The binder in this run, an antibody Fv, covered a patch of strands, loops and short stretches of helix on an HTH LytTR-type domain-containing protein from Sporanaerobium hydrogeniformans. Aromatic rings and a proline shared that surface with several arginines, a lysine and a few aspartates.

The target, possibly one domain of the full protein: MTTKNKQLQVAVSRILYADYQDRCVCIHLKDCTVPVSGSFATLCGLLGPYPQFQPCFKGVLVNLKEVRELGGDSLVLKNGERLPVSRRLQRQVQQQRLSLAEGSLRGEWL

The starting antibody: VH: DVQLQESGPSLVKPSQTLSLTCSVTGDSIRSDEWSWIRKFPGNRLEYMGFVFSREFTYYNPSLKSRISITRDTSKNQYYLDLNSVTTEDTATYYCANVDDYYWGQGTLVTVSA VL: DIVLTQSPATLSVTPGNSVSLSCRASQSVSNLLHWYQQKSHESPRLLIKYATTLQSGIPSRFSGSGSGTDFTLSINSVETEDFGMYFCQQDFSRLSTFGGGTKLEIK

This is the structural model for those sequences.
Amino acid sequence: MTTKNKQLQVAVSRILYADYQDRCVCIHLKDCTVPVSGSFATLCGLLGPYPQFQPCFKGVLVNLKEVRELGGDSLVLKNGERLPVSRRLQRQVQQQRLSLAEGSLRGEWL
Amino acid sequence: DVQLQESGPSLVKPSQTLSLTCSVTGDSIRSDEWSWIRKFPGNRLEYMGFVFSREFTYYNPSLKSRISITRDTSKNQYYLDLNSVTTEDTATYYCANVDDYYWGQGTLVTVSA
Amino acid sequence: DIVLTQSPATLSVTPGNSVSLSCRASQSVSNLLHWYQQKSHESPRLLIKYATTLQSGIPSRFSGSGSGTDFTLSINSVETEDFGMYFCQQDFSRLSTFGGGTKLEIK
Repeated sequence: MTTKNKQLQVAVSRILYADYQDRCVCIHLKDCTVPVSGSFATLCGLLGPYPQFQPCFKGVLVNLKEVRELGGDSLVLKNGERLPVSRRLQRQVQQQRLSLAEGSLRGEWL
Repeated sequence: DVQLQESGPSLVKPSQTLSLTCSVTGDSIRSDEWSWIRKFPGNRLEYMGFVFSREFTYYNPSLKSRISITRDTSKNQYYLDLNSVTTEDTATYYCANVDDYYWGQGTLVTVSA
Repeated sequence: DIVLTQSPATLSVTPGNSVSLSCRASQSVSNLLHWYQQKSHESPRLLIKYATTLQSGIPSRFSGSGSGTDFTLSINSVETEDFGMYFCQQDFSRLSTFGGGTKLEIK
């Protein structure tokens, strides 16, 4: 359990975002895209324990730790890629990103 | 009091491009899912795609390279272009904002020789 | 694609009776399932959003239930103006999809 949890956390840290379009449930890493078997809902459930993952648009789950800039209707990932942010999710995305920044300052260094 | 209204031809010949305009009144076109949806004879609804912003659009894979959805915020309009139509594209076409659940009245487009 | 299967295809009912319409998704759509009514020569009218939330201006005889893959629209004491087509829609995936519809007809 402990070893598997550490390996999962490392794999998760490499994820920029996951999406569901064109009949592909796909995980997007910095330099490649990996198709995943199973439903997008299942993938969202597997990533649920990791607070950095937040819906930002229908069919899109973003790793907020990989966001360089957060605008009103879009965001920019650290690799320069841009994703839309739907109007109904903007507040949740902003609030969760702030929560992660506060956790990072308090938790990661202790 | 947001209203969406479709306009365009009611008859298009096979192999031509179907072009429709959605005019929006009562609100400005902002970054939302400004969609096109069609209803075939027999009451089947198909989501065709949306324009969210200048940068982000989405198209139903079944329509792939045939479809283009664009917007003009200065005219408060968005558009559907569907290339290379066949009689199977005969449908009632709706524009819709699915974020606020506004639908146009629909326009019947018949594709026939 | 997420397939929504509505049943029955046609439902005949006497006004005053109650009915339930089914929508089943091929995979979980969470609560991102909406119900519309469409009468002849009209645009779709939103009844229920997010599986259970009654849209403003819709009579309380309409209600929705379910989550994940199984959803139900209920109409308590059907009135003559309720006859028409009913569609479910999911917007969980980037490709939104609709069910095939249930026709609610008199008798």

Every structure here was computed, and each change in binding is a model's estimate for that variant's interface, with nothing measured. Antibody residues are marked HC (heavy chain) or LC (light chain) and numbered sequentially along each chain; unmarked residues are the target's. Each variant was built on and compared with the template, the best design up to that point.

## Variant 1: LC 94

With alanine in place of LC Arg94, in CDR-L3, computed binding went up. The arginine had formed a salt bridge with Asp19 and a hydrogen bond with Gln21. Alanine gave up both but made a backbone hydrogen bond to Lys58, while HC Pro61 and HC Ser62 reached Arg23 and HC Lys64 paired with Asp22. Removing a long, positive side chain may have let the antibody settle better beside these basic residues. This became the template.

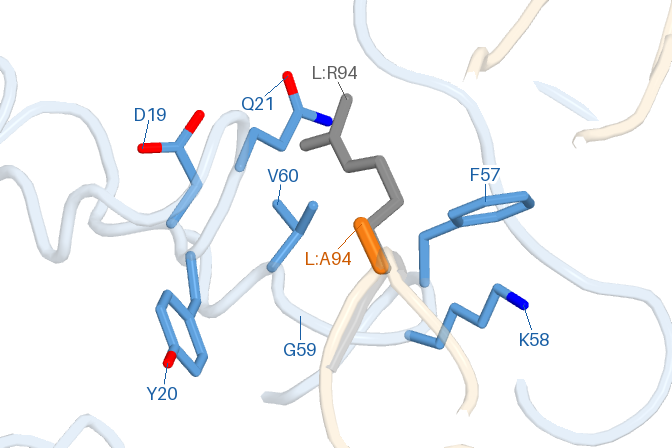
Alanine (orange) in place of LC Arg94 (gray), with target residues including Asp19, Gln21 and Lys58 in blue. Dashes in these pictures mark polar contacts in a single prediction; a bond that most other predictions lack is treated as absent in the text.

## Variant 2: HC 52

Lysine in place of HC Phe52, in CDR-H2, was predicted to be harmful. The ring had rested against Phe57, Asp73, Pro84 and Ser86. Lysine kept the first three and hydrogen-bonded to the backbone of Val85, but HC Ser31 lost its hold on Asp73 and HC Glu33 its packing against Lys58. With these neighbours, the new bond apparently did not repay the lost packing.

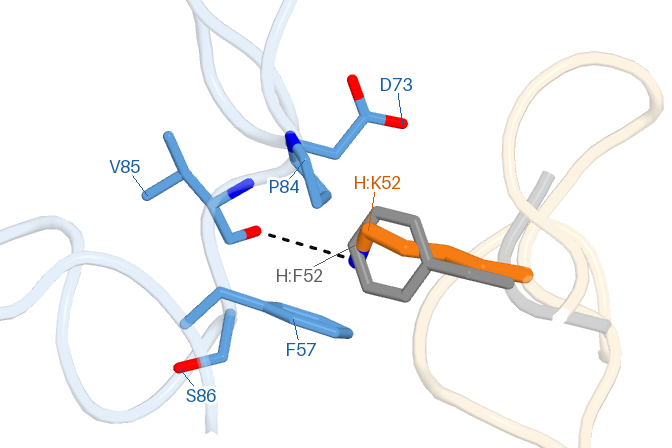
Lysine in place of HC Phe52, with Phe57, Asp73, Pro84, Val85 and Ser86.

## Variant 3: LC 95 and 96

Arginine in place of LC Leu95 and asparagine in place of LC Ser96 sent computed binding sharply down. The leucine had only grazed Arg23. Arginine gained a salt bridge with Asp22 but brought its positive charge close to Arg23, while asparagine, like serine, hardly reached Lys58. HC Glu33 and HC Phe50 also stopped packing against Lys58. Repulsion and looser packing may have outweighed the new salt bridges, though neither change was tested alone.

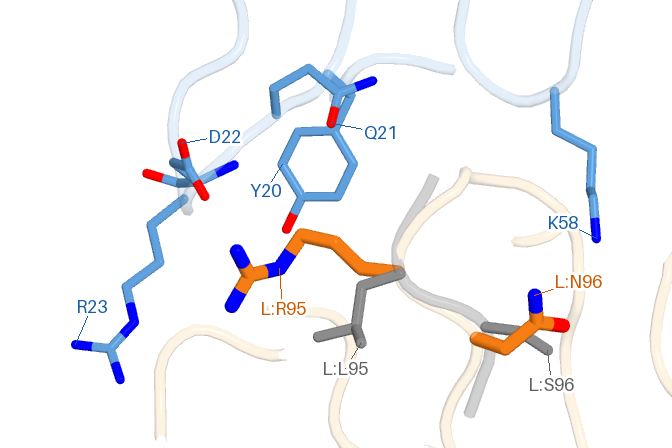
Arginine in place of LC Leu95 and asparagine in place of LC Ser96, with Asp22, Arg23 and Lys58.

## Variant 4: LC 32

Predicted affinity held steady with isoleucine in place of LC Leu32. This CDR-L1 leucine had just brushed Arg88, and isoleucine made no lasting contact, so there was probably little to lose. New links from LC Gln27 to Tyr20 and LC Asp91 to Lys58 brought no evident gain, and the template stayed.

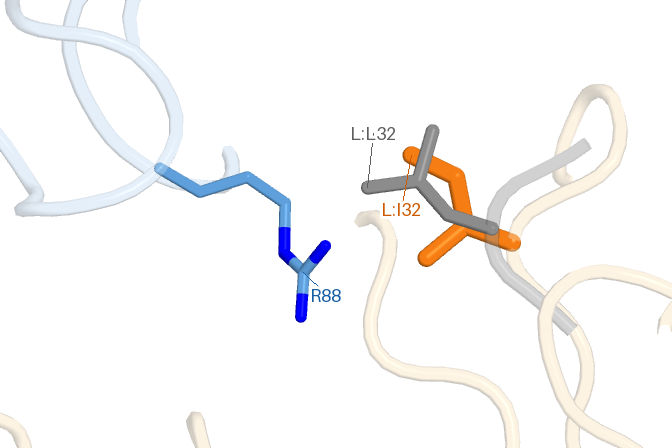
Isoleucine in place of LC Leu32, with Arg88.

## Variant 5: HC 58 and 59, LC 28

This variant put glutamate in place of HC Tyr58, asparagine in place of HC Tyr59 and threonine in place of LC Ser28. Predicted affinity fell steeply, and the antibody could not be placed reliably. HC Tyr58 had lightly touched Asp22, LC Ser28 had skimmed Ala41, and HC Tyr59 had no regular partner. Such faint contacts do not explain the result, although the tyrosines may have supported CDR-H2.

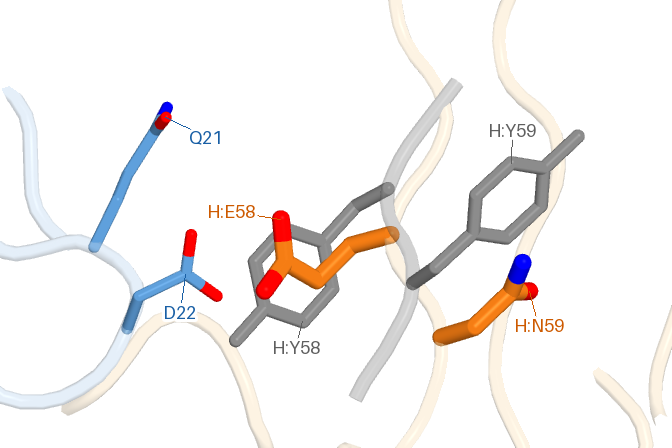
Glutamate in place of HC Tyr58 and asparagine in place of HC Tyr59, with Gln21 and Asp22.

## Variant 6: HC 100

Glycine in place of HC Asp100, in CDR-H3, was predicted to be very harmful. The aspartate had formed a salt bridge with Arg87, whereas glycine made no stable contact, and added packing from HC Asp32 on that arginine did not compensate. This lone change suggests that the charge pair mattered greatly, though glycine may also have loosened the loop.

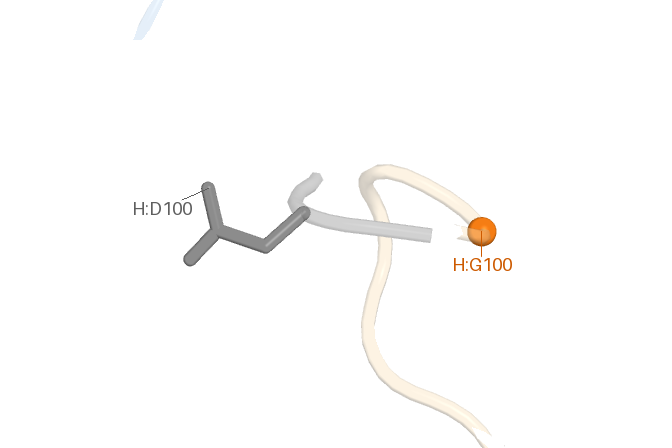
Glycine in place of HC Asp100, with the old binder laid onto the new pose and no target residue near enough to draw.

## Variant 7: HC 32, 50 and 55

Computed binding went down with glutamine in place of HC Asp32, leucine in place of HC Phe50 and tyrosine in place of HC Glu55. Glutamine still touched Arg87 and tyrosine Arg82, but both salt bridges were gone. Leucine scarcely reached Phe57 and Lys58, which the larger ring had covered. Any of these losses could have contributed.

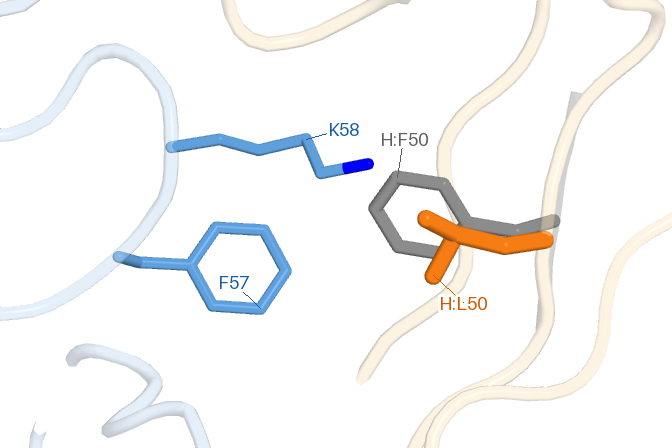
Leucine in place of HC Phe50, with Phe57 and Lys58.

## Variant 8: HC 52, LC 91 and 92

Valine in place of HC Phe52, leucine in place of LC Asp91 and tyrosine in place of LC Phe92 brought a large fall in predicted affinity. No trustworthy arrangement of the complex emerged. In the template, HC Phe52 had lain against Phe57 and Pro84, LC Asp91 near Lys58, and LC Phe92 against Phe40 and Ala41. Valine may have been too short, or leucine ill-suited to a charged neighbour, but the effects could not be separated.

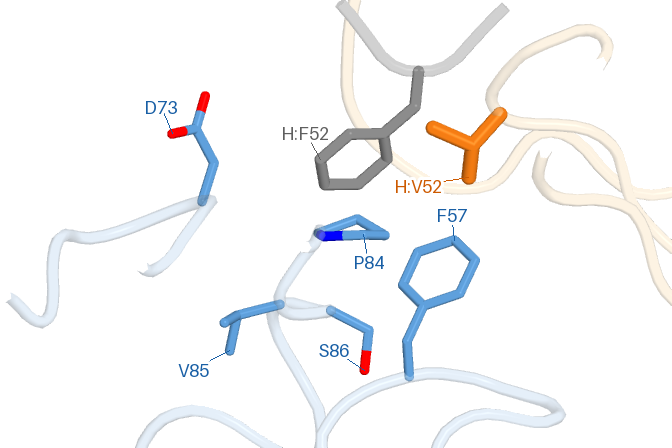
Valine in place of HC Phe52, with Phe57, Asp73, Pro84 and Ser86.

## Variant 9: HC 31 and 32, LC 50

With valine in place of HC Ser31, histidine in place of HC Asp32 and leucine in place of LC Tyr50, computed binding went far down. Valine lost serine's hydrogen bond to Asp73, and leucine lost tyrosine's contact with Arg88. Histidine hydrogen-bonded to Arg87 where aspartate had made a salt bridge, and the HC Asp100 bridge vanished too. Leaving Arg87 without either acidic partner is a plausible cause.

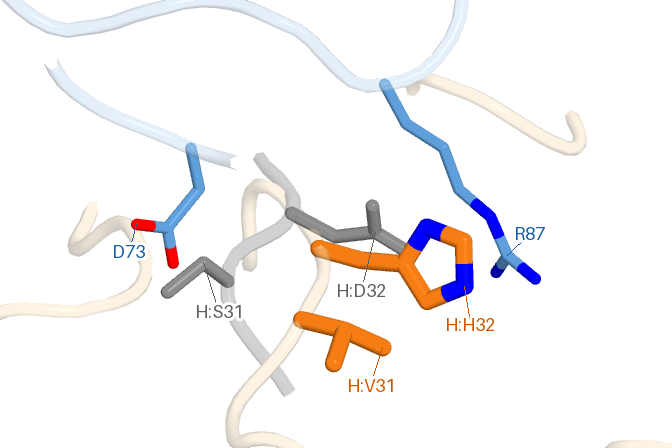
Histidine in place of HC Asp32 and valine in place of HC Ser31, with Asp73 and Arg87.

## Variant 10: LC 92

On its own, tyrosine in place of LC Phe92 was predicted to be harmless, though no improvement. Its ring lay against Phe40 and Ala41 as before, and the backbone hydrogen bond with Gly59 survived. The site seemed to have room for a hydroxyl, making this change an unlikely cause of the fall in variant 8.

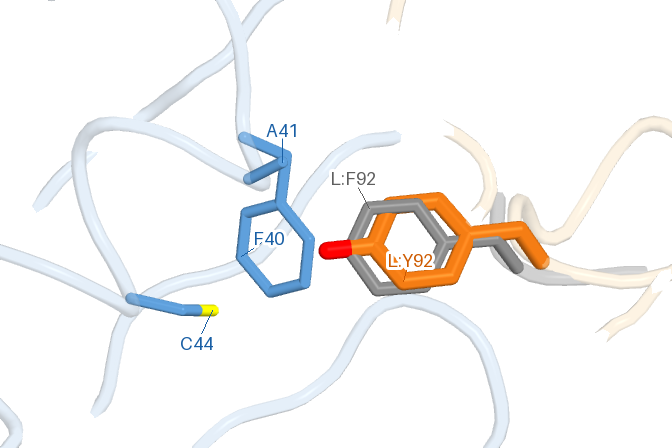
Tyrosine in place of LC Phe92, with Phe40, Ala41 and Cys44.

## Variant 11: HC 52, LC 93

Predicted affinity rose with arginine in place of HC Phe52 and valine in place of LC Ser93. Arginine kept the packing against Phe57 and Pro84 and added hydrogen bonds to the backbones of Asp73 and Val85, which phenylalanine's ring could not offer. Valine retained serine's contact with Tyr20 and also reached Gly59. Either or both could explain the gain, and the pair went into the template.

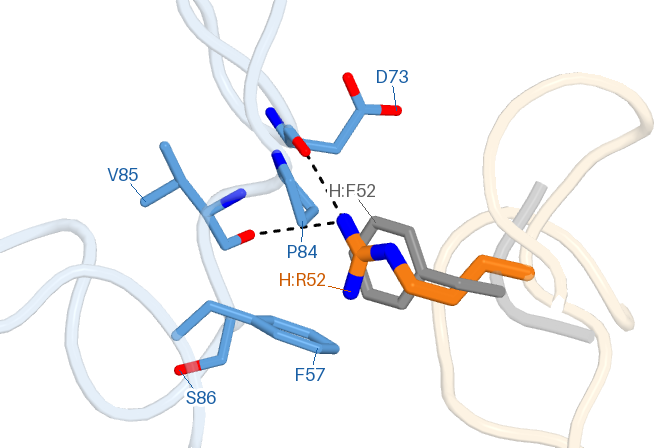
Arginine in place of HC Phe52, with Phe57, Asp73, Pro84 and Val85.

## Variant 12: HC 52 and 58, LC 92

Leucine in place of HC Arg52, phenylalanine in place of HC Tyr58 and tyrosine in place of LC Phe92 left computed binding about level. Leucine stayed against Phe57 and Pro84 but lost arginine's hydrogen bonds. HC Phe58 reached Phe57, where the tyrosine had made no regular contact, and LC Tyr92 kept the old ring's partners. Extra nonpolar packing may have balanced the lost bonds. The template was unchanged.

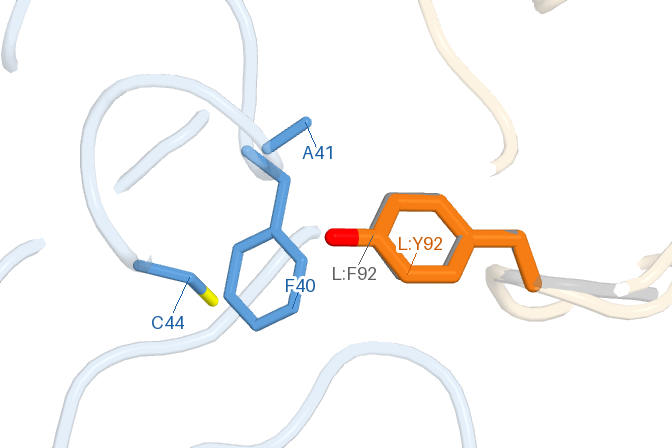
Tyrosine in place of LC Phe92, with Phe40, Ala41 and Cys44.

## Variant 13: LC 50 and 92

Glutamate in place of both LC Tyr50 and LC Phe92 was predicted to be harmful. LC Glu50 lost the ring's contact with Arg88 and formed no salt bridge in return. LC Glu92 kept Ala41 and the backbone bond with Gly59 but lost Phe40. Negative charge seemed a poor substitute for aromatic packing at one or both sites.

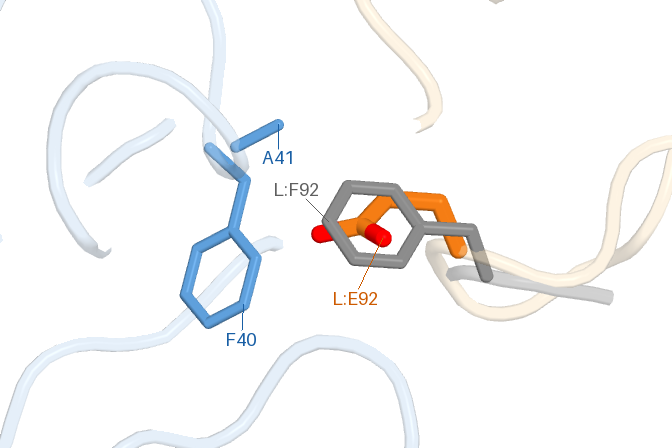
Glutamate in place of LC Phe92, with Phe40 and Ala41.

## Variant 14: HC 52 and 53, LC 96

Lysine in place of HC Arg52, glycine in place of HC Ser53 and aspartate in place of LC Ser96 made computed binding go up. Lysine kept Phe57, Pro84 and the Val85 hydrogen bond, and traded arginine's bond to the Asp73 backbone for a salt bridge with its side chain. Neither serine had held a steady contact; now glycine grazed Asp73, and aspartate lay against Lys58 in a salt bridge.

The lysine in variant 2 had made no bridge to Asp73. The neighbouring glycine may have given it room here, or the gain may have come from LC Asp96. All three changes joined the template.

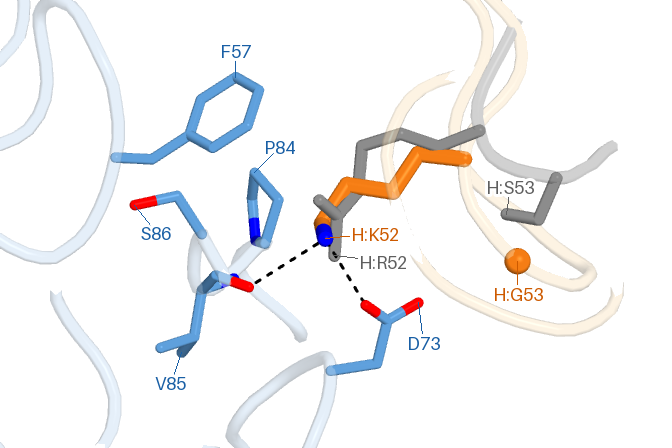
Lysine in place of HC Arg52 and glycine in place of HC Ser53, with Phe57, Asp73, Pro84 and Val85.

## Variant 15: HC 99, LC 32

Predicted affinity hardly moved with glutamate in place of HC Asp99 and isoleucine in place of LC Leu32. The aspartate had skirted Ser86, Arg87 and Arg88; the longer glutamate settled against Ser86 without pairing with either arginine. Isoleucine, like leucine, only brushed Arg88. These conservative changes apparently altered little that mattered, and neither was kept.

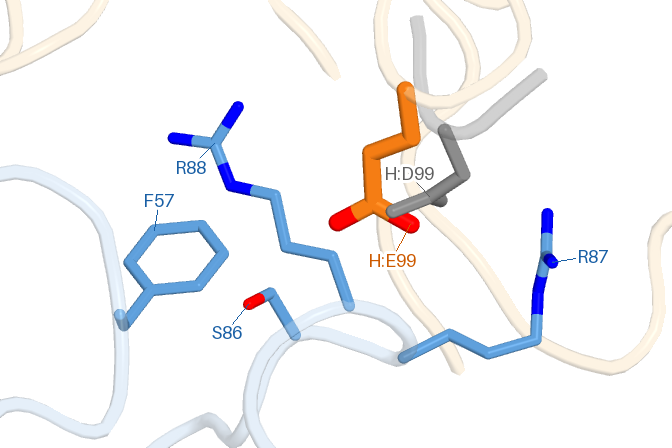
Glutamate in place of HC Asp99, with Ser86, Arg87 and Arg88.

## Variant 16: LC 94

Valine in place of LC Ala94 was predicted to be neutral. Alanine had sat against Lys58, while valine touched Gln21 and made a backbone hydrogen bond to Lys58. That lysine lost its salt bridge with HC Glu33 and its packing with LC Asp96, so gains and losses may have cancelled. Alanine stayed.

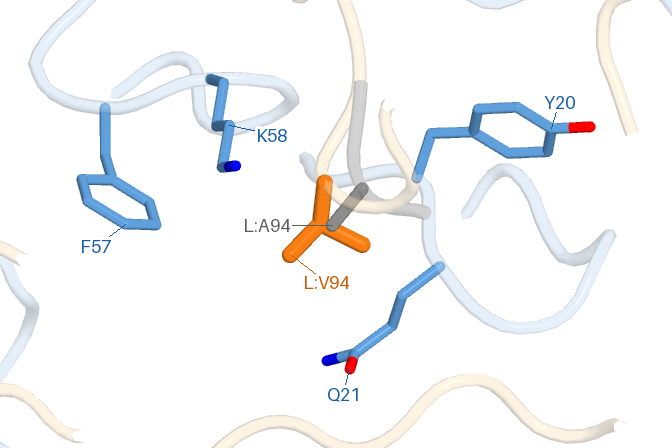
Valine in place of LC Ala94, with Tyr20, Gln21, Phe57 and Lys58.

## The best design

Variant 14 was the best overall, with a confidently modelled interface and predicted affinity far above the start. Its new residues were HC Lys52, HC Gly53, LC Val93, LC Ala94 and LC Asp96.

Its sequence: VH: DVQLQESGPSLVKPSQTLSLTCSVTGDSIRSDEWSWIRKFPGNRLEYMGFVKGREFTYYNPSLKSRISITRDTSKNQYYLDLNSVTTEDTATYYCANVDDYYWGQGTLVTVSA VL: DIVLTQSPATLSVTPGNSVSLSCRASQSVSNLLHWYQQKSHESPRLLIKYATTLQSGIPSRFSGSGSGTDFTLSINSVETEDFGMYFCQQDFVALDTFGGGTKLEIK

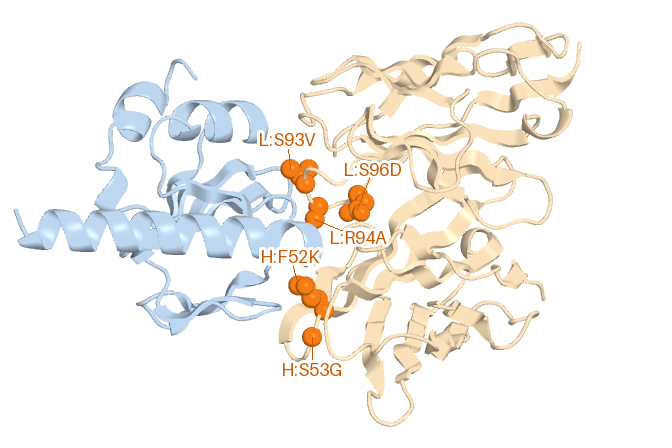
The final complex, with the target pale blue, the binder pale orange and side chains that differ from the start as orange spheres.

## What the target wants

The predictions favored acids placed to pair with the target's basic residues: HC Asp100 and HC Asp32 at Arg87, HC Glu55 at Arg82, HC Glu33 and LC Asp96 at Lys58, and LC Asp91 at Arg88. Only HC Asp100 was tested alone, and its replacement was predicted to be very costly.

Around these pairs, the favored designs kept aromatic rings: HC Phe50 against Phe57 and Lys58, the untested HC Phe56 along Arg82 to Pro84, and phenylalanine or tyrosine at LC 92 against Phe40 and Ala41. HC 52 suited a side chain long enough to reach Phe57 and Pro84, with lysine coming out ahead only alongside other changes, when it also paired with Asp73. In CDR-L3, the best design had valine at LC 93 against Tyr20, and the predictions preferred a small nonpolar residue at LC 94.

The predictions argued against arginine at LC 94 and against stripping Arg87 of its acidic partners. On evidence from combined changes only, they also disfavored positive charge beside Arg23 and glutamate in place of aromatic rings.